# Editing a nanobody against a DUF4267 protein

An aspartate sits in a loop of the target, a DUF4267 domain-containing protein from an Actinomycetes bacterium. The site around it includes both ends of the chain and mixes acidic residues with arginines. All structures and binding outcomes here are computational estimates, and none has been measured.

Target sequence: MEDRELATLLGWTRIGVGAAFVMAPAKTSKLWMGENVDSVFTRMAGRTLGARDLALGVGLLTAIRRDSPARGWLEAGVLADSVDTFSATVGLRRLPKIRSLLFIAAGAGSVVAGRRLTGSGDLA

Starting nanobody: EVQLVESGGGLVQAGESLRLSCAASGSDIEYLTAGWYRQPPGKQREGVAAIHKRGRIGYAESVKGRFAISKANAKNTVYLQMNSLRPEDTAVYYCKVRDDPTYYWGQGTQVTVSS

Here is the predicted structure of the unmutated complex.
Amino acid sequence: MEDRELATLLGWTRIGVGAAFVMAPAKTSKLWMGENVDSVFTRMAGRTLGARDLALGVGLLTAIRRDSPARGWLEAGVLADSVDTFSATVGLRRLPKIRSLLFIAAGAGSVVAGRRLTGSGDLA
Amino acid sequence: EVQLVESGGGLVQAGESLRLSCAASGSDIEYLTAGWYRQPPGKQREGVAAIHKRGRIGYAESVKGRFAISKANAKNTVYLQMNSLRPEDTAVYYCKVRDDPTYYWGQGTQVTVSS
């Protein structure tokens, strides 16, 4: 997969995940991370997480479309994915094991893809 | 339809220089984004350098300061000057031209750097 195609896919993935959290935070949290209690905290946390992913995705795609440097957006995404992966790892004992391990694997894969892309001359 | 032909590859010693050329036909590359990718043995193809249609130049961190990309619009040709070559620069180098939403690849030219 070519660097620009992979970056575009990553951007759309962030928009999709972000939109799901903004539009249906409690439902998305339960579906994605397993068990969550529907609460004011869950809904607020979900929406703010969604907003983060939306901003990163829109920023990345805009940089690609306008032929502007995308490296900063990619680095910010790697940071976000790393923290998400770390948080899931720290909480593994108290979370559904299978869903948490899948989330950690997906997060690690996203970090690896993001780090590859930050090194690309095509996206700089 | 754009066609791209790379040349200038070969076998060199570490520390030496090579200049790759990518001759384009079928479209005017003055108004297009052009760049170089490379595929090291057993690895995925990676972006090395690009000269964007608006003039911005980007380099991979691994080659920054050693490689220089340029265009000669009168010759419809893109160049990659590779200085201070290292064994890890060994790869097949591909020219790429993007005319959104399409893009075109050259056939590739082998660059081998021995220590």

Residues are numbered sequentially along each chain, without an antibody numbering scheme. Each round edits the baseline, the best nanobody so far.

## Round 1: Arg98Gly

What happens when CDR3 loses this arginine?

Prediction: Arg98Gly is expected to reduce affinity. Arg98 packs against the target's Arg4 despite their shared charge, and with glycine no reliable binding pose emerges. The side chain's contribution may outweigh the repulsion.

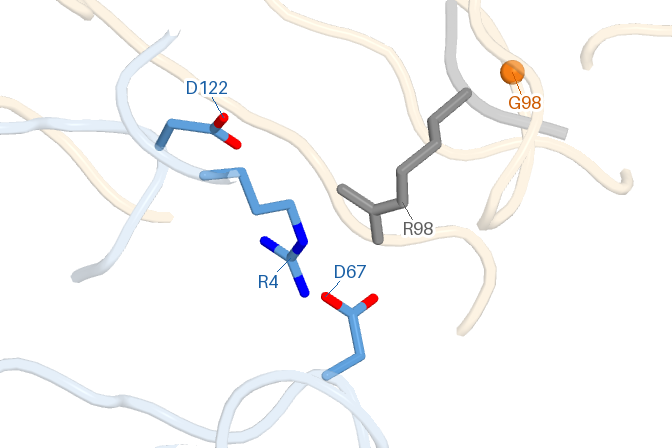
Arg98Gly is overlaid on the baseline pose, with the old side chain gray, the new residue orange and the target's Arg4, Asp67 and Asp122 blue. The close-ups each come from a single predicted structure, whose polar contacts are dashed; the text goes by what most predictions agree on, which may be fewer bonds.

## Round 2: Tyr59Phe, Lys96Ile and Arg98Lys

How do two conservative edits fare alongside a charge removal?

Prediction: The trio is predicted to destabilize the complex, leaving its geometry uncertain. In the baseline, Tyr59's backbone hydrogen-bonds to the target's Arg71, Lys96 forms salt bridges with Glu2 and Asp122, and Arg98 rests against Arg4. Isoleucine cannot form salt bridges, a plausible cost that this combination does not isolate.

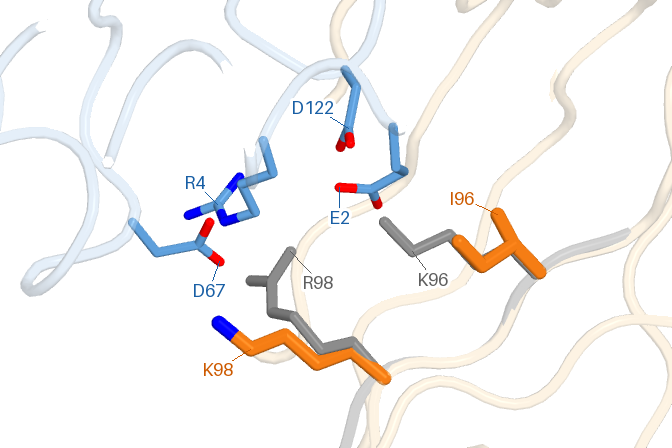
Lys96Ile and Arg98Lys are overlaid on the baseline pose near target Glu2, Arg4, Asp67 and Asp122.

## Round 3: Arg56Gly

What follows from removing this CDR2 side chain?

Prediction: The edit is expected to reduce affinity. Arg56 forms a salt bridge with the target's Asp67, hydrogen-bonds to the backbones of Asp67, Ser68 and Ala124, and packs against Ser68 and Pro69. The glycine variant has no dependable pose, perhaps because it no longer ties that loop to the target's tail.

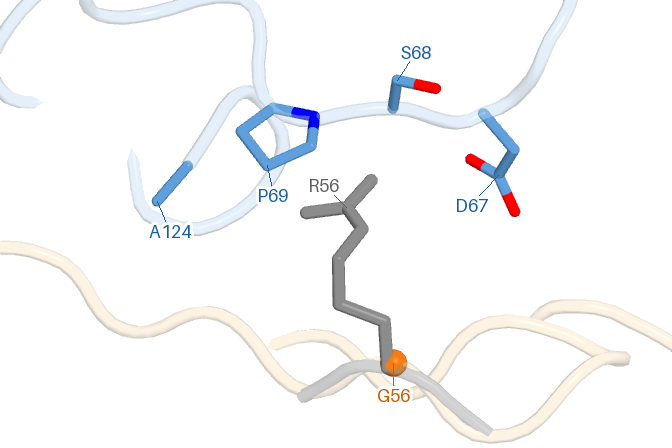
Arg56Gly is overlaid on the baseline pose beside target Asp67, Ser68, Pro69 and Ala124.

## Round 4: Tyr103Val

What does a smaller side chain do at this CDR3 position?

Prediction: Tyr103Val is expected to enhance affinity and joins the baseline. Tyrosine packs against and hydrogen-bonds to the target's Glu5, whereas valine only grazes Glu2. These contacts do not explain the gain.

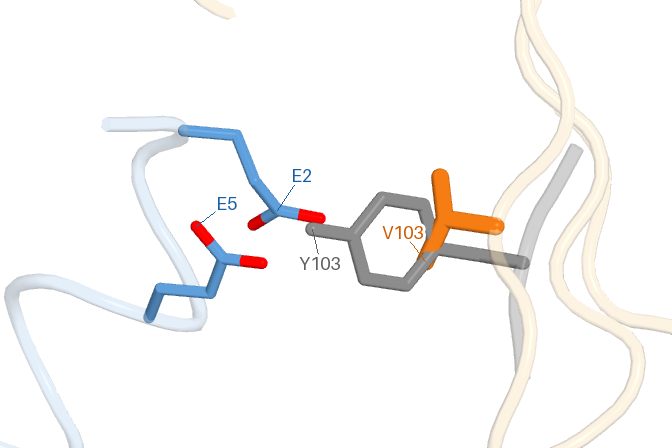
Tyr103Val is shown with target Glu2 and Glu5.

## Round 5: Arg98Ser

How does a small polar residue compare with arginine?

Prediction: Serine is predicted to destabilize the complex greatly, and no convincing pose remains. In this baseline, Arg98 forms a salt bridge with the target's Glu2 while packing against Arg4. Serine probably lacks the reach and charge to substitute.

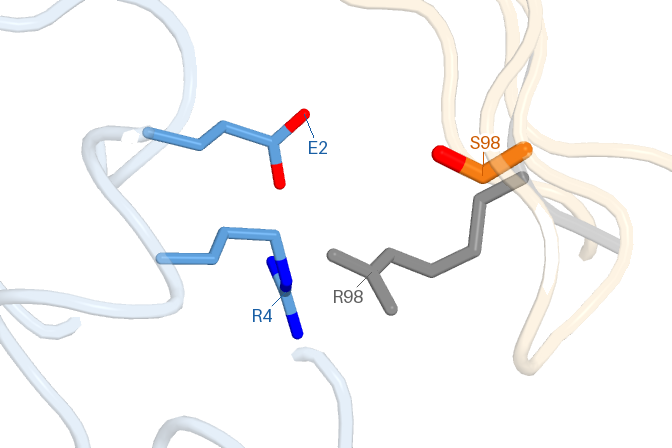
Arg98Ser is shown with target Glu2 and Arg4.

## Round 6: His52Arg and Tyr59Ile

What happens when CDR2 gains a charge and sheds aromatic rings?

Prediction: The pair is expected to enhance affinity and is carried forward. His52 packs against and hydrogen-bonds to the target's Asp67. Arg52 keeps the packing and adds a salt bridge there, plus hydrogen bonds to the backbones of Asp122 and Ala124, though it lies near Arg4. Ile59 brushes Gly121 and Ala124, without Tyr59's backbone bond to Arg71.

Nearby, the binder's Thr33 gains a hydrogen bond to Asp67, and Arg98 switches its salt bridge from Glu2 to Asp67. Arg56 loses its salt bridge and its bond to Ser68. The rearrangement may underlie the gain, but neither edit can be credited alone.

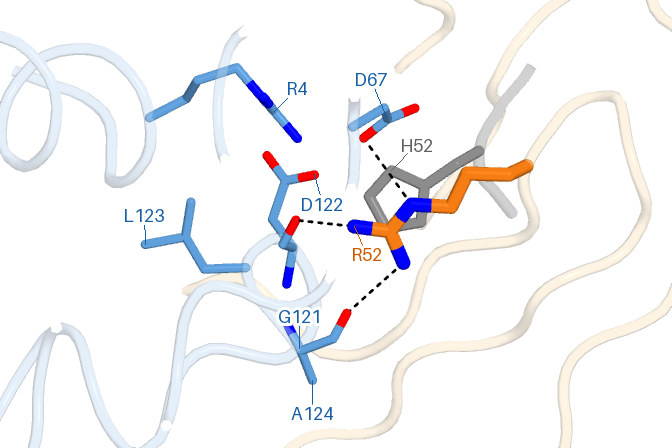
His52Arg is shown with target Arg4, Asp67 and Gly121 through Ala124.

## Round 7: Arg56Tyr and Arg98Val

What if an aromatic and a branched residue replace these arginines?

Prediction: Together they are expected to reduce affinity sharply, with no trustworthy pose. The baseline uses Arg56 to bond to the target's backbone at Asp67 and Ala124, and Arg98 to pair with Asp67's charge. Removing both plausibly leaves that loop poorly held.

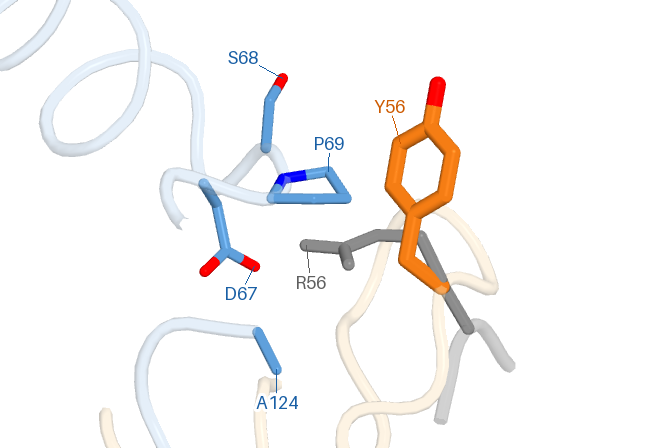
Arg56Tyr is shown with target Asp67, Ser68, Pro69 and Ala124.

## Round 8: Arg52Lys and Arg56Thr

How do lysine and threonine serve in CDR2?

Prediction: These edits are predicted to destabilize the complex severely, and the nanobody cannot be placed reliably. Both arginines hydrogen-bond to the target's backbone, including Ala124. Lysine keeps the charge without arginine's broad, flat tip, and threonine is much shorter, so either could contribute.

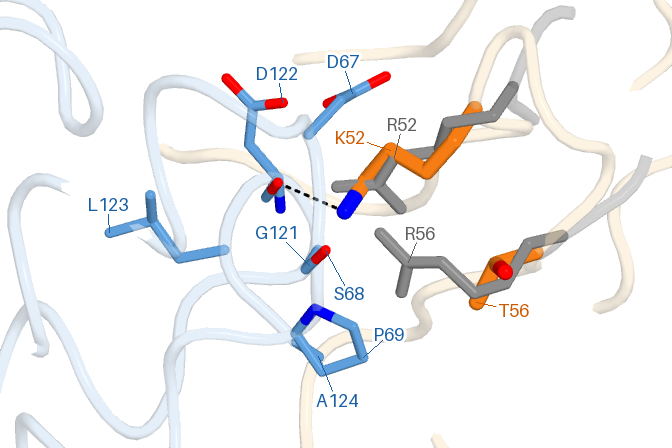
Arg52Lys and Arg56Thr are shown with target Asp67 through Pro69 and Gly121 through Ala124.

## Round 9: Thr33Ser and Arg52Pro

What comes of trimming CDR1 while adding proline to CDR2?

Prediction: The combination is expected to reduce affinity greatly and gives no settled pose. Thr33 and Arg52 both engage the target's Asp67. Serine retains a hydroxyl, but proline lacks arginine's reach and may distort the loop. Their effects are not separated.

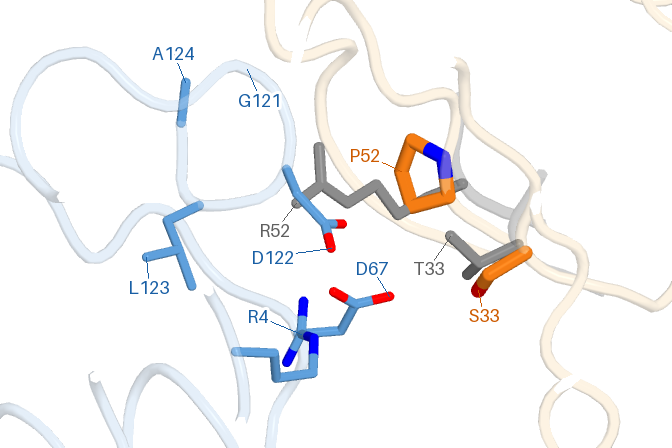
Thr33Ser and Arg52Pro are overlaid on the baseline pose near target Arg4, Asp67 and Asp122.

## Round 10: Arg56Tyr, Gly58Phe and Lys96Thr

How does a more aromatic CDR2 fare with a neutral residue at 96?

Prediction: This set is predicted to destabilize the complex strongly, leaving the pose unresolved. Arg56 lies against the target's Ser68 and Pro69, Gly58 skims Gly121 and Ala124, and Lys96 pairs with Glu2 and Asp122. Crowding by phenylalanine and lost polar contacts are both possible causes.

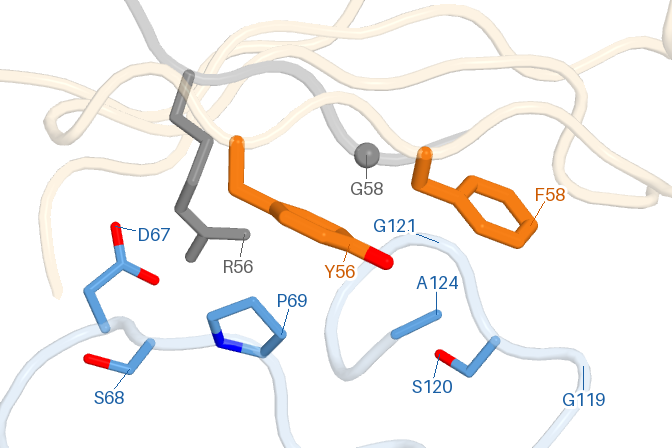
Arg56Tyr and Gly58Phe are shown with target Asp67 through Pro69, Gly119 through Gly121 and Ala124.

## Round 11: Arg52Gly

What happens with no side chain at 52?

Prediction: Glycine is expected to reduce affinity substantially, and no credible pose is found. It cannot reproduce Arg52's packing and salt bridge at the target's Asp67, or its bonds to the tail. Which loss matters most is unclear from this edit.

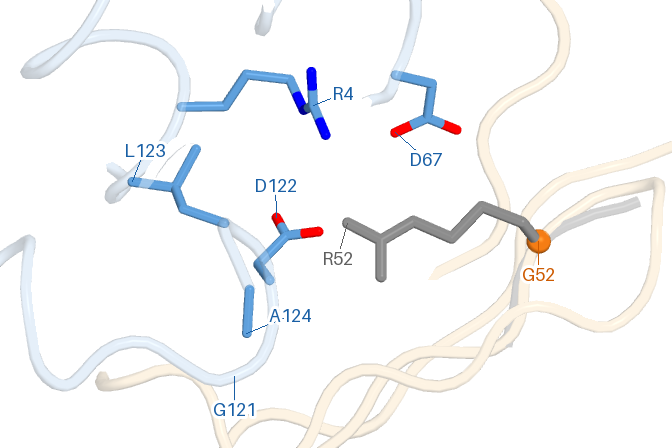
Arg52Gly is overlaid on the baseline pose near target Arg4, Asp67, Asp122 and Ala124.

## Round 12: Arg56His and Ile59Tyr

What does histidine at 56 do alongside the original tyrosine at 59?

Prediction: The pair is predicted to destabilize the complex. His56 packs against the target's Pro69 but lacks arginine's bonds to Asp67 and Ala124, while Tyr59 regains its backbone bond to Arg71. The binder also loses Tyr37's hydrogen bond to Glu2 and Arg98's salt bridge to Asp67. The losses appear to outweigh the recovered bond.

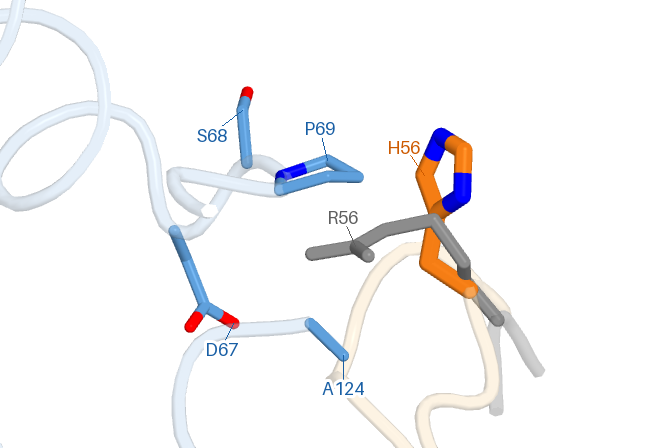
Arg56His is shown with target Asp67, Ser68, Pro69 and Ala124.

## Round 13: Arg56Glu

What does reversing this charge do?

Prediction: Arg56Glu is expected to reduce affinity. Glutamate still packs against the target's Pro69, and the binder's Arg52 now does too, but the bonds from 56 to Asp67 and Ala124 disappear. A likely reason is that glutamate cannot donate hydrogen bonds to backbone carbonyls.

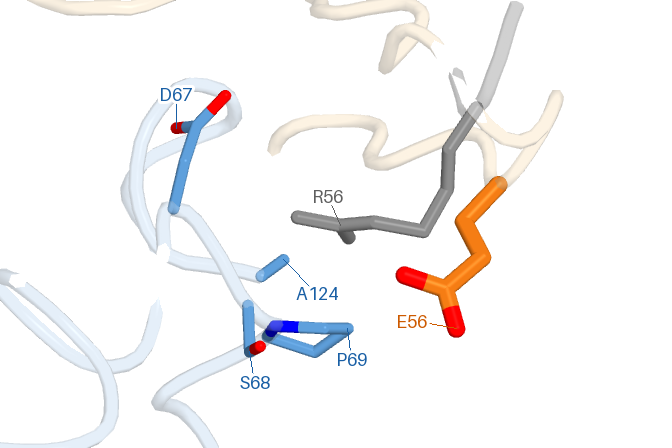
Arg56Glu is shown with target Asp67, Ser68, Pro69 and Ala124.

## Round 14: Arg52Phe

How does an uncharged ring compare at 52?

Prediction: Phenylalanine is predicted to stabilize the complex and enters the baseline. It keeps the packing on the target's Asp67, gives up the salt bridge and tail bonds, and removes a positive charge near Arg4. The binder's Tyr37 gains a bond to Asp3's backbone, while Thr33 loses its bond to Asp67. Packing may therefore matter more than charge here.

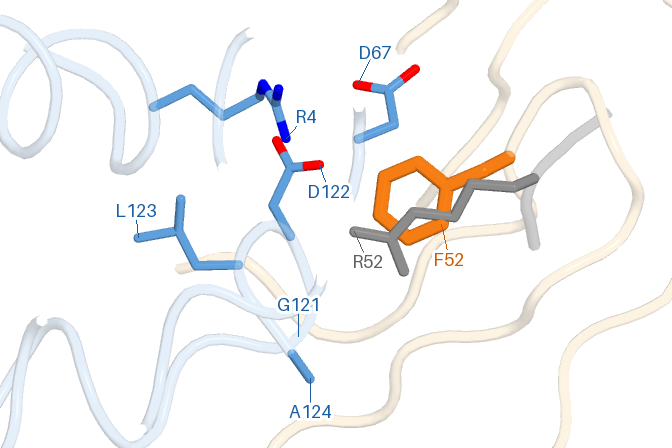
Arg52Phe is shown with target Arg4, Asp67 and Gly121 through Ala124.

## Round 15: Arg56Met

What about a long, nonpolar side chain at 56?

Prediction: Methionine is expected to reduce affinity markedly, with no well-defined pose. It offers length but cannot supply arginine's hydrogen bonds to the target's Asp67 and Ala124, suggesting that length is insufficient. The contacts do not explain why the penalty exceeds glutamate's, which arose on a different baseline.

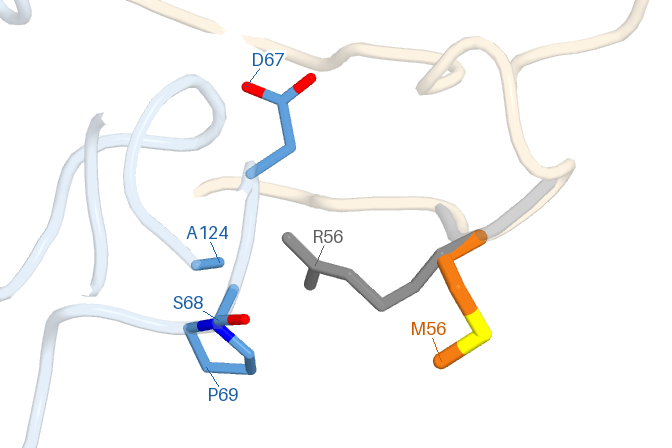
Arg56Met is overlaid on the baseline pose beside target Asp67, Ser68, Pro69 and Ala124.

## Round 16: Ile59Met and Arg98Lys

How do two chemically similar replacements fare?

Prediction: They are predicted to destabilize the complex considerably. Met59 lightly touches the target's Arg71 as well as isoleucine's neighbors, Gly121 and Ala124. Lys98 stays near Arg4 but loses the packing there and the salt bridge to Asp67, while the binder's Tyr37 loses its hold on Asp3. Lysine may keep the repulsion without the benefits, though its effect is not isolated.

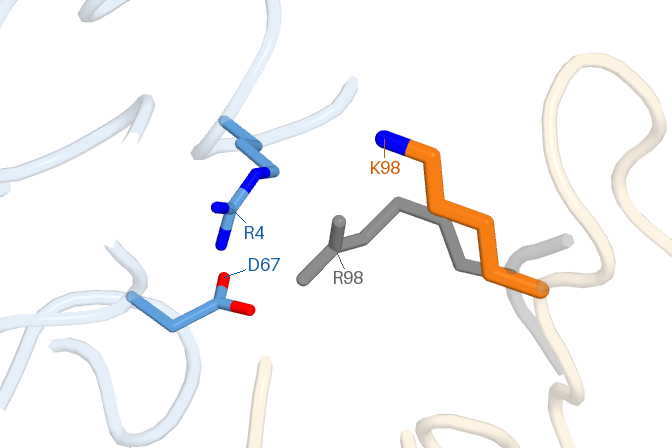
Arg98Lys is shown with target Arg4 and Asp67.

## Round 17: Thr33Arg and Ile59Asn

What happens when two lightly engaged positions become more polar?

Prediction: A large reduction in affinity is expected, and the binding arrangement becomes uncertain. Thr33 only brushes the target's Asp67, and Ile59 its Gly121 and Ala124. Such slight contacts explain little, although another arginine could crowd this area.

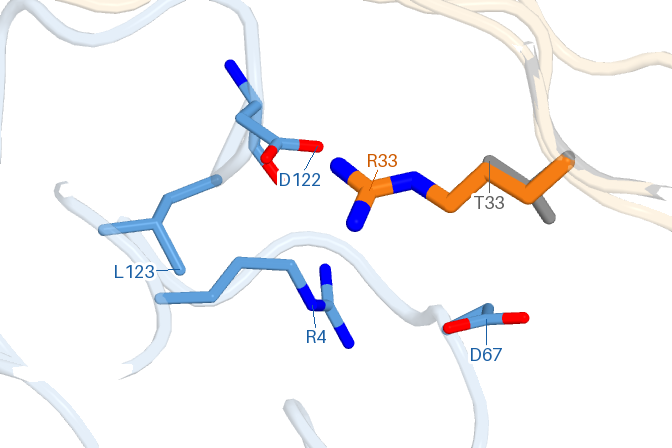
Thr33Arg is overlaid on the baseline pose near target Arg4, Asp67, Asp122 and Leu123.

## Round 18: Arg54Asp

What follows a charge reversal at the edge of CDR2?

Prediction: Arg54Asp is predicted to destabilize the complex greatly, yielding no reliable pose. Arg54 merely grazes the target's Arg66, which does not account for the effect. Aspartate might be repelled by nearby Asp67 or alter the binder's loop.

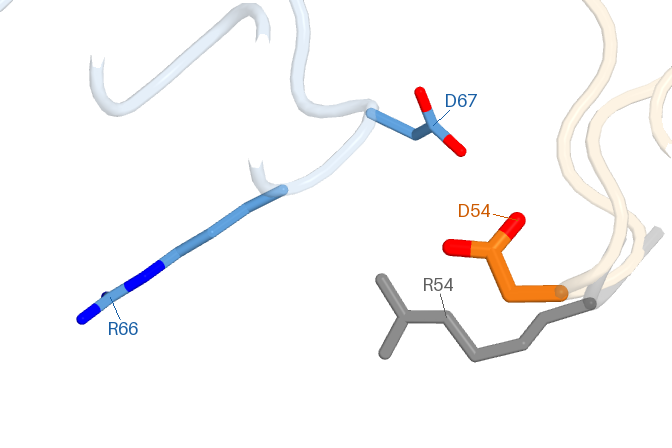
Arg54Asp is overlaid on the baseline pose beside target Arg66 and Asp67.

## Round 19: Leu32Tyr, Phe52Arg and Pro101Asp

What happens when arginine returns to 52 alongside edits in CDR1 and CDR3?

Prediction: The combination is expected to enhance affinity and becomes the baseline. Arg52 keeps phenylalanine's packing on the target's Asp67 and restores the salt bridge, the tail bonds and the charge near Arg4. The binder's Thr33 bonds to Asp67 again, Arg98 gains a salt bridge to Asp122, and Tyr37 loses its bond to Asp3's backbone.

Positions 32 and 101 make no persistent target contact before or after. Since phenylalanine was favored over arginine earlier, these edits may help indirectly, perhaps by shaping the loops.

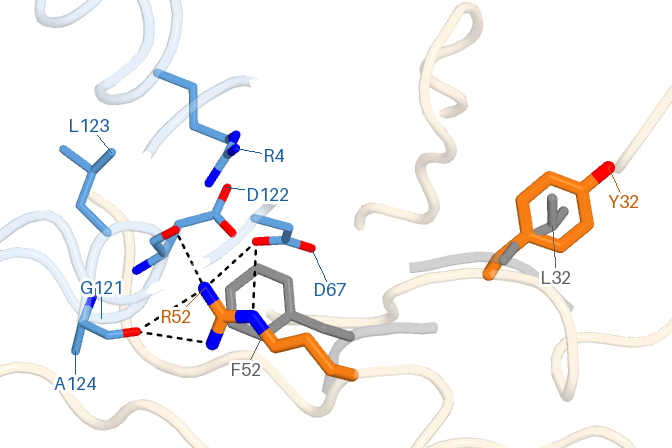
Phe52Arg and Leu32Tyr are shown with target Arg4, Asp67 and Gly121 through Ala124.

## The resulting design

The best design carries Leu32Tyr, His52Arg, Tyr59Ile, Pro101Asp and Tyr103Val. It is predicted to form a far more stable complex than the starting nanobody, with a confidently modelled interface.

Final nanobody: EVQLVESGGGLVQAGESLRLSCAASGSDIEYYTAGWYRQPPGKQREGVAAIRKRGRIGIAESVKGRFAISKANAKNTVYLQMNSLRPEDTAVYYCKVRDDDTVYWGQGTQVTVSS

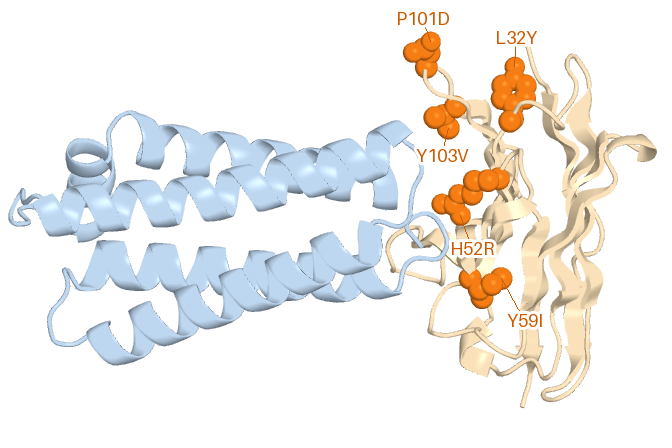
The final complex shows the target in pale blue, the binder in pale orange and side chains that differ from the start as orange spheres.

## What this target wants from a binder

The predictions favor a binder that engages the target's Asp67 loop together with its acidic chain ends. They favor arginine at binder position 56 for backbone hydrogen bonds, and at 98 for packing on Arg4 and salt bridges to Asp67 and Asp122. Position 52 suits a large side chain against Asp67, either arginine or phenylalanine depending on context. Lys96 pairs with Glu2 and Asp122, though it was only edited in combinations, and valine is preferred to tyrosine at 103.

The modelled interface also rests on unedited framework residues. The binder's Tyr37 and Trp105 pack on the target's Glu2, Gln44 and Arg45 bond to Arg116, Gly47 bonds to Asp3 and Gly121, and Glu61 pairs with Arg71.

The predictions disfavor glycine at 52, small residues at 98, aspartate at 54 and every tested replacement of Arg56. They also caution against removing an arginine merely because it lies near the target's Arg4.